# Side-chain replacements in a minibinder against a pentapeptide repeat protein

The target was a pentapeptide repeat protein from *Crocosphaera watsonii*.

Target sequence: MPTFLHRVNLQKSNLKQSNLQGAWLVDAQLMEANLQETNFNYANLKGANLAGANLTHSRLDSAVLEQVNFCGTIMSNGAISLKGCSVQGIYDFSPNNYRKHYSINRSFD

Starting binder sequence: MKLNLEIDFPEEPDEKQKKILKELQKIVDETPKSEKKELHEKIKDKLQELIDYSVENGGKNMPGVRKQITD

Here is the predicted structure of the unmutated complex.
Amino acid sequence: MPTFLHRVNLQKSNLKQSNLQGAWLVDAQLMEANLQETNFNYANLKGANLAGANLTHSRLDSAVLEQVNFCGTIMSNGAISLKGCSVQGIYDFSPNNYRKHYSINRSFD
Amino acid sequence: MKLNLEIDFPEEPDEKQKKILKELQKIVDETPKSEKKELHEKIKDKLQELIDYSVENGGKNMPGVRKQITD
Repeated sequence: MPTFLHRVNLQKSNLKQSNLQGAWLVDAQLMEANLQETNFNYANLKGANLAGANLTHSRLDSAVLEQVNFCGTIMSNGAISLKGCSVQGIYDFSPNNYRKHYSINRSFD
Repeated sequence: MKLNLEIDFPEEPDEKQKKILKELQKIVDETPKSEKKELHEKIKDKLQELIDYSVENGGKNMPGVRKQITD
């Protein structure tokens, strides 16, 4: 029987290494949650808010991801997603230890 | 208002990453200042293209990105 977590509020929760395979997570609030190594295979995450969440090493095979907010989400491979970020917003998704820096600037005075 | 983009890499960017950075520079330099929303949309799309390339390439040389607006 799938875990039923429709519209659950798990914002900022620690769910590292959880088994949520096949879970019903439609419209779940998972902002800034620790989801490292979590199994979401076959989960339904439609409309879930994952902004700022950490999905490093998670499993998402056959998950339903329609209308998910991934802004600032660390994806399973370690990549940060900008999907769902405000168009005119600011971002700071830069690791401190990177060695090659490129700067692009413009003034609108 | 100043727009500042910082893009960081663990290692030297490859030729495709360099090409995407040049396209981003062009977007920032050439989009008219009357088109601020379009500028921000183009920046977001191009930064995502840079990230997506690294994902498609096995996660190699994944960029960090920062966008700031200051006075």

All structures and binding effects described here were computed, and none was measured.

## 1. I7→Y/E12→F

Binder I7, in the first strand, formed backbone hydrogen bonds with target Y102, while binder E12, in the following loop, made a salt bridge with target K100. In the model, I7→Y/E12→F rendered the binder much less sticky toward the target, and the starting design remained the reference, the best design so far.

The variant could not be placed reliably. Phenylalanine cannot make a salt bridge and tyrosine may have crowded the strand, but the two effects could not be separated.

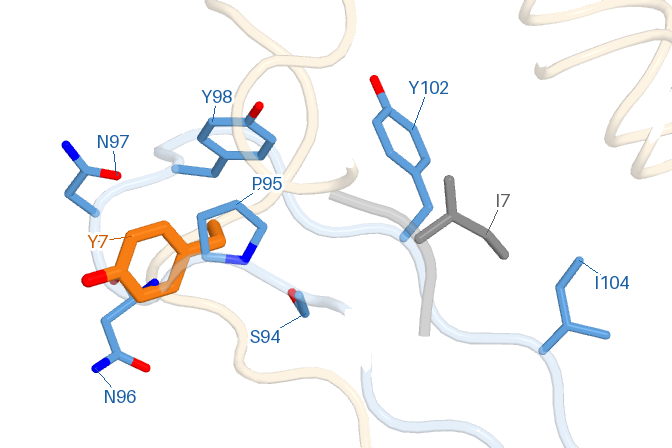
I7→Y overlaid on the reference pose near target Y98, Y102 and I104, with the old side chain gray, the new one orange and target residues blue. In every panel, a dashed line is a polar contact in that particular model; the text goes by what most predictions agree on, which may be fewer bonds.

## 2. K37→Y

Binder K37, in the second helix, only grazed target V87. The K37→Y variant showed a predicted loss of affinity and was set aside.

Its binding position was uncertain, and so faint an original contact does not explain the loss.

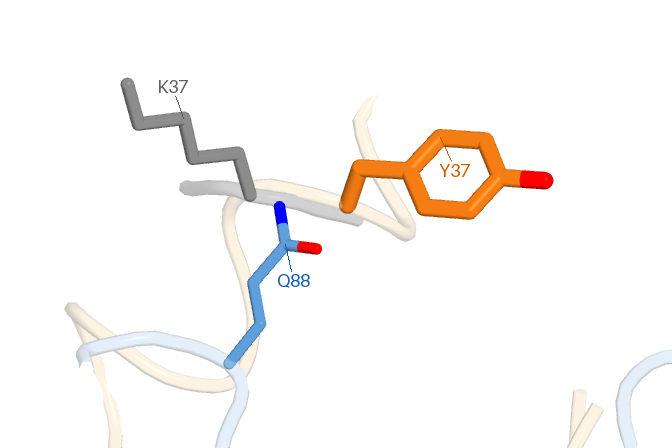
K37→Y overlaid on the reference pose beside target Q88.

## 3. I7→M

This replacement again concerned binder I7, the backbone partner of target Y102. Computationally, the binder carrying I7→M bound less favorably than the reference, which was retained.

Methionine preserved the pairing and lay against target Y102 and I104, while binder L47 lost contact with target L82. Added nonpolar contact was therefore not sufficient in this background.

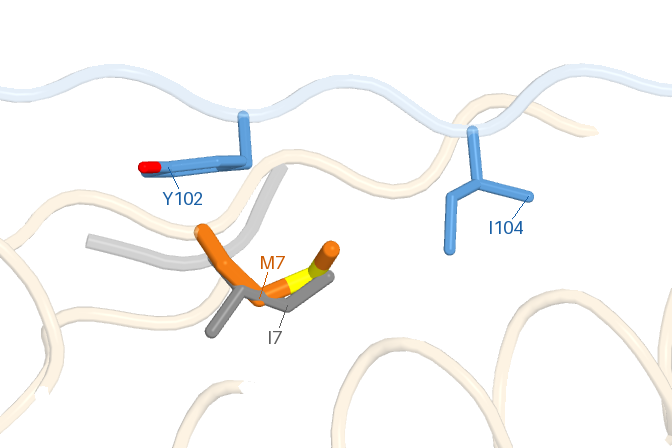
I7→M with target Y102 and I104.

## 4. E6→R

Binder E6, in the first strand, lightly brushed target Y102 and S103. Provided E6→R was present, the binder's hold on the target was predicted to tighten, and this design became the reference.

Arginine touched the same residues just as lightly, so the contacts do not explain the gain. Reversing the charge may have acted at longer range or within the binder.

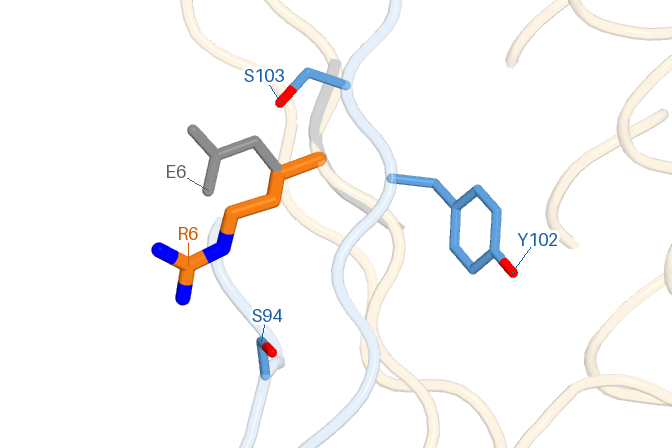
E6→R with target S94, Y102 and S103.

## 5. R6→E/I69→M

Binder R6 made only faint contact with target Y102 and S103, and binder I69, in the second strand, rested on target I90. As modelled, R6→E/I69→M left the binder far less sticky, so R6 and I69 stayed.

The glutamate hydrogen-bonded to target H101 and S103, and the methionine shifted to target F108, which binder M1 no longer touched. The new bonds evidently did not compensate. Undoing a favorable replacement probably contributed, although the methionine's share is unknown.

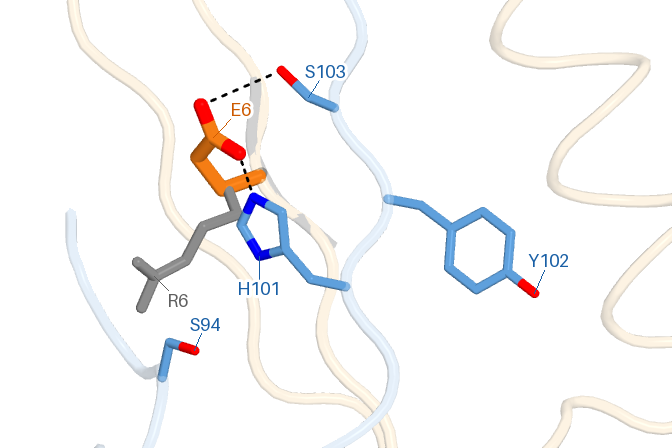
R6→E with target S94, H101, Y102 and S103.

## 6. D14→S/K67→F

Binder D14, in a loop, had no lasting target contact. Binder K67, in the second strand, paired with and lay against target Y91, and its side chain hydrogen-bonded to the backbone of target V87 and G89. Predicted affinity fell for the D14→S/K67→F variant, and neither replacement was kept.

Serine likewise made no steady contact. Phenylalanine kept the interactions with target Y91 but lost the bonds to the V87 and G89 backbone. That loss was a plausible cause, though this design did not isolate it.

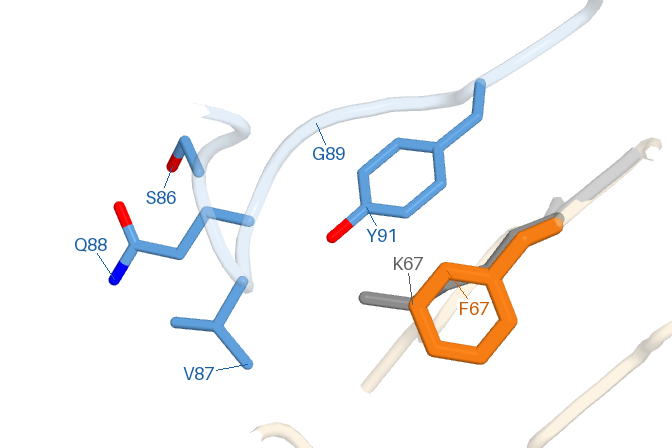
K67→F with target S86, V87, Q88, G89 and Y91.

## 7. L3→Y/L39→W

Binder L3, in the first strand, paired through its backbone with target R106, and binder L39, in the second helix, leaned on target F108. In the computation, the binder with L3→Y/L39→W compared unfavorably with the reference and was dropped.

Both aromatic residues kept these interactions, but the second helix rearranged its contacts: binder H40, K44 and L47 lost target V87, L82 and Y91, respectively, while L47 gained target V87. The extra bulk of either replacement may have displaced the helix.

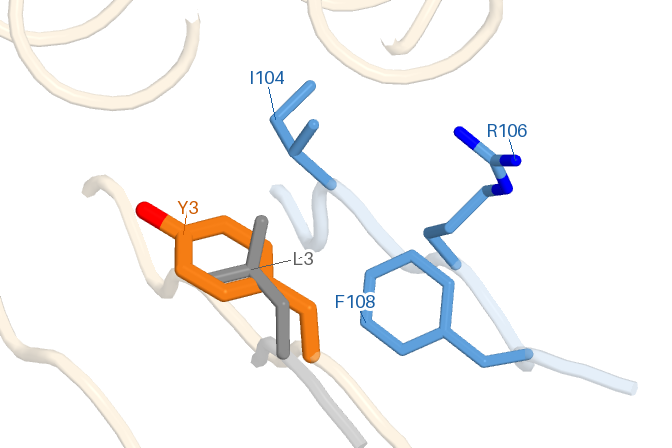
L3→Y near target I104, R106 and F108, with the old binder overlaid on the new pose.

## 8. K67→F

Binder K67, which bonded to the backbone of target V87 and G89, was now replaced alone. With K67→F present, the binder's hold was expected to loosen, and lysine was retained.

Those bonds again disappeared and, as in design 6, binder L47 and V65 lost contact with target Y91 and F93, respectively. K67→F thus sufficed for a predicted loss, probably because a phenyl ring cannot donate hydrogen bonds to backbone carbonyls.

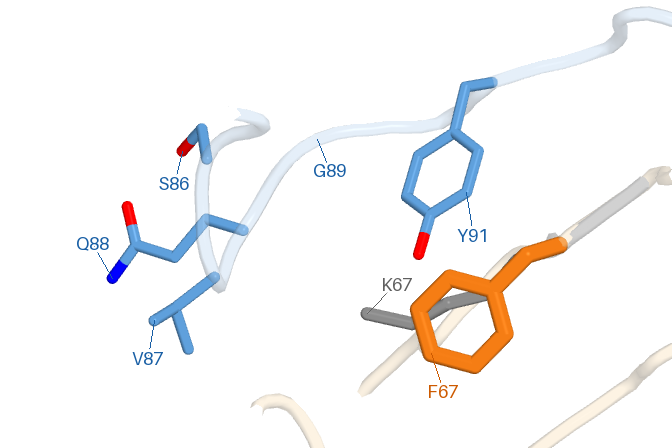
K67→F beside target Y91 and the S86–G89 loop.

## 9. D8→F

Binder D8, in the first strand, hydrogen-bonded to target S94 and H101 and lay against target Y98 and H101. D8→F made the modelled binder less sticky and was not adopted.

The ring touched all of these residues but hydrogen-bonded to none. The site appeared to favor a polar group, despite its aromatic lining.

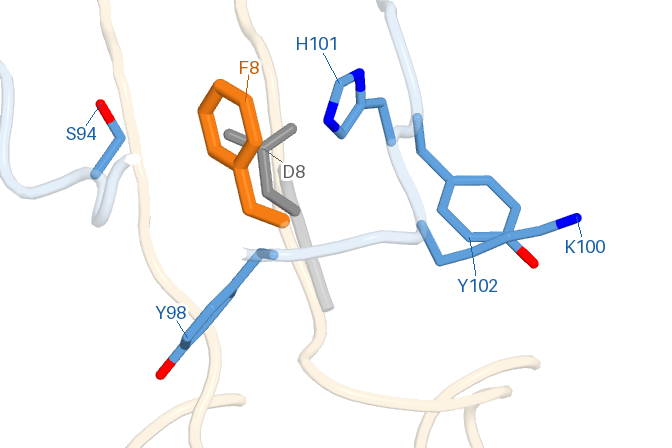
D8→F with target S94, Y98, K100, H101 and Y102.

## 10. D8→N

The same binder aspartate, bonded to target S94 and H101, was exchanged for its amide. The D8→N variant gave a predicted gain in affinity and became the reference, carrying R6 with it.

Asparagine stayed against target Y98 and H101 but hydrogen-bonded to the backbone of target P95 instead. An amide is similar in size to a carboxylate yet can donate a hydrogen bond to a carbonyl, which may explain the advantage.

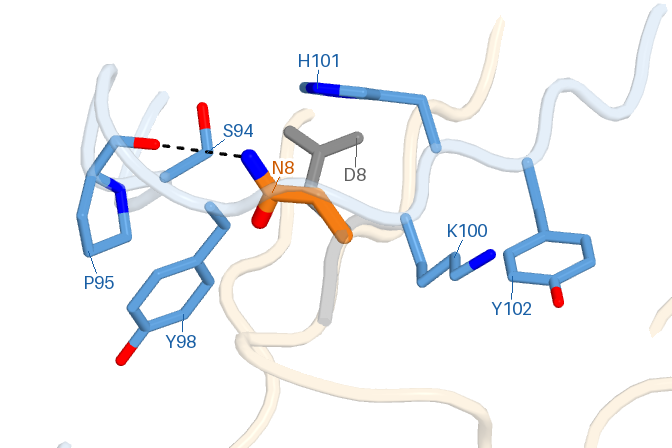
D8→N with target S94, P95, Y98 and H101.

## 11. N8→F/H40→F

Binder N8 bonded to the backbone of target P95, and binder H40, in the second helix, rested against target V87 and Q88. Computationally, the binder carrying N8→F/H40→F bound far less favorably than the reference, which stood.

No dependable placement emerged. The result agreed with the cost of phenylalanine at position 8 in design 9, but the contribution of H40→F was unresolved.

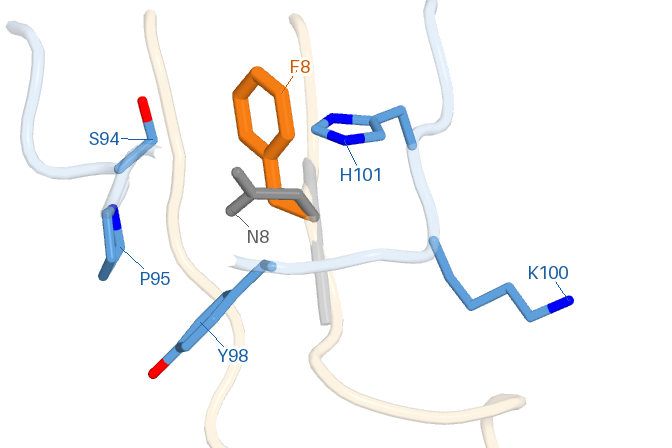
N8→F overlaid on the reference pose near target S94, P95, Y98 and H101.

## 12. K67→F

In the reference containing R6 and N8, binder K67 still bonded to the backbone of target V87 and G89. Once K67→F was introduced, the predicted hold loosened greatly, and the variant was discarded.

Besides those bonds, the contact of binder L47 with target Y91 and the bond from binder N8 to target P95 were lost. The disturbance seemed to extend beyond the replaced residue.

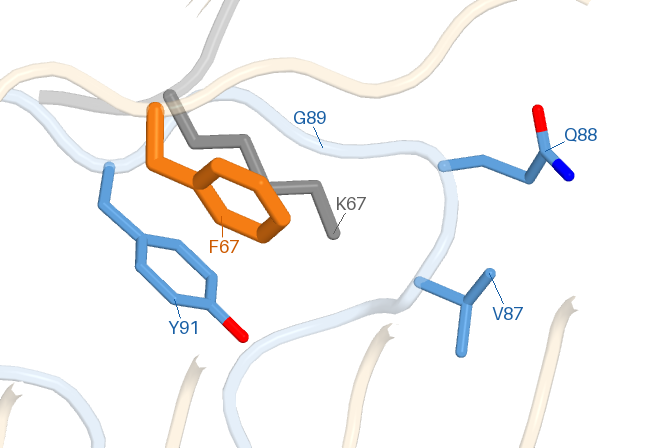
K67→F with target V87, Q88, G89 and Y91.

## 13. V55→F

Binder V55, in the second helix, touched target A79. In the model, V55→F rendered the binder less sticky, so valine stayed.

Phenylalanine spread across target N77, G78 and A79, while binder N8 lost its bond to target P95. The larger side chain may have shifted the binder at the expense of contacts elsewhere.

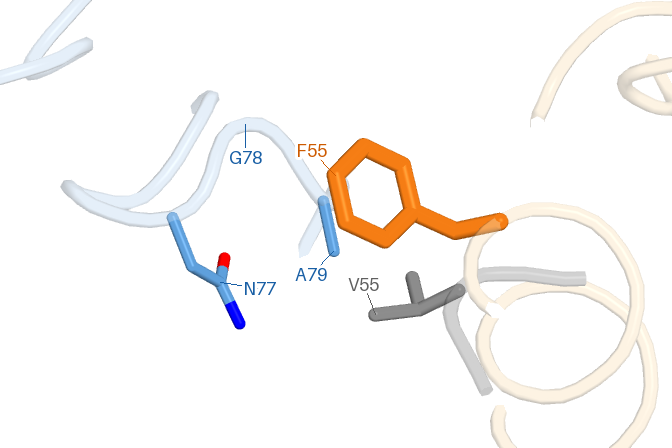
V55→F with target N77, G78 and A79.

## 14. I7→M/M62→K

Binder I7 paired with target Y102, and binder M62, in a loop, hydrogen-bonded through its backbone to target Y98. Predicted affinity rose for the I7→M/M62→K variant, which became the reference.

Both backbone interactions persisted, M7 lay against target Y102 and I104, and binder I51 gained contact with target A79. M7 had made the same contacts in design 3, which fared worse than its own reference. The difference could reflect K62, the R6 and N8 background, or their combination; lysine was never tested alone.

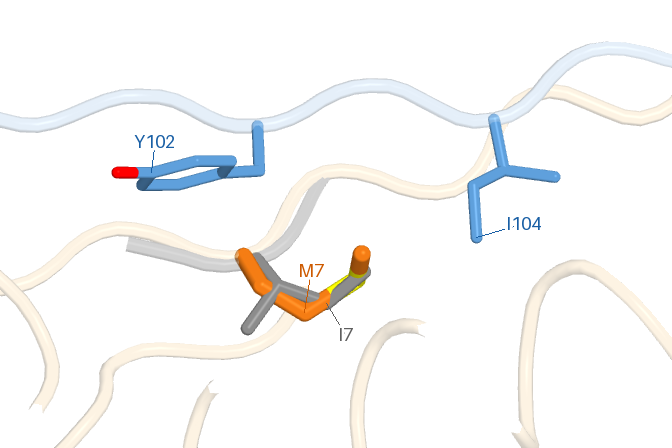
I7→M with target Y102 and I104.

## 15. L21→P/V65→L

Binder L21, in the first helix, rested on target Y102, and binder V65, in the second strand, paired with and lay against target F93. The binder carrying L21→P/V65→L was computed to bind much less favorably than the reference and was rejected.

Its position on the target was unresolved. Proline lacks the amide hydrogen that a helix needs and was the likelier cause, although leucine also suits strands less well than valine.

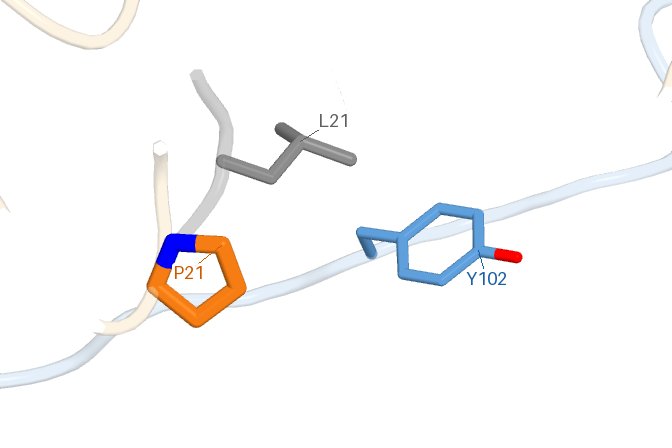
L21→P overlaid on the reference pose beside target Y102.

## 16. K67→F

With M7 and K62 in place, binder K67 retained its bonds to the backbone of target V87 and G89 and its pairing with target Y91. Given K67→F, the binder's hold was predicted to loosen sharply, leaving the reference unchanged.

The ring reached target L82 and C85 as well as Y91, and binder R66 gained a salt bridge with target D92. These additions apparently could not offset losing the lysine's hydrogen bonds and the contact of binder L47 with target Y91, both absent from every F67 variant.

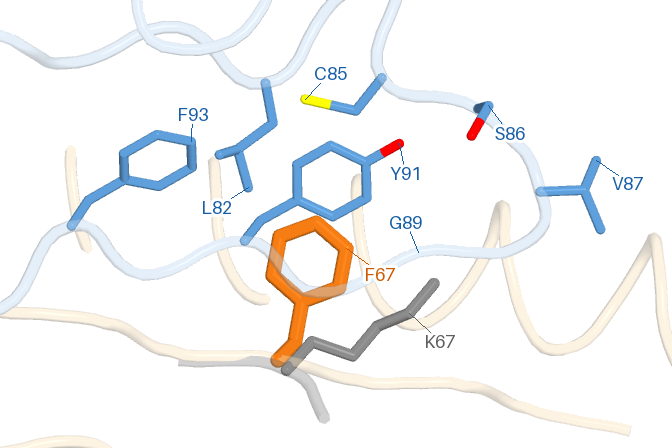
K67→F with target L82, C85, V87, G89 and Y91.

## The final design and the target's preferences

Design 14 was the best overall. It carried E6→R/I7→M/D8→N/M62→K, had a confidently modelled interface, and was predicted to bind far better than the starting design.

Final binder sequence: MKLNLRMNFPEEPDEKQKKILKELQKIVDETPKSEKKELHEKIKDKLQELIDYSVENGGKNKPGVRKQITD

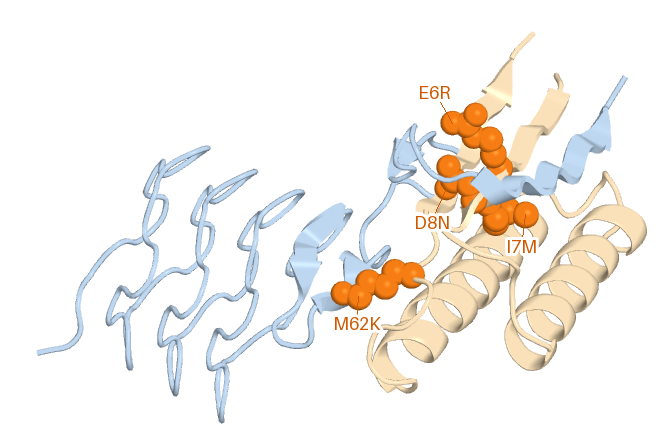
The whole final complex, with the target pale blue, the binder pale orange and side chains differing from the start as orange spheres.

The predictions favored preserving the backbone pairing that carried the interface: binder residues 1, 3, 5, 7 and 9 along target R99–F108, and binder V65 and K67 along target F93 and Y91. Nonpolar side chains completed it, with binder L21 on target Y102, L5, L24 and V28 on target I104, L39 on target F108, and L47, I51 and V55 across target Y91, L82 and A79. Most of these were never varied individually.

The clearest predicted preferences were polar. Binder position 67 favored lysine, able to bond to the backbone of target V87 and G89. Position 8 favored asparagine, a small hydrogen-bond donor that finally engaged target S94 and P95. Position 6 favored arginine over glutamate, for reasons the contacts left unclear. Methionine at position 7 was favored only alongside R6, N8 and K62.

The predictions argued against phenylalanine at binder positions 8, 55 and 67, tyrosine at 37 and, less certainly, proline in the first helix. Every design that introduced an aromatic residue fared worse, even when the ring touched more of the target.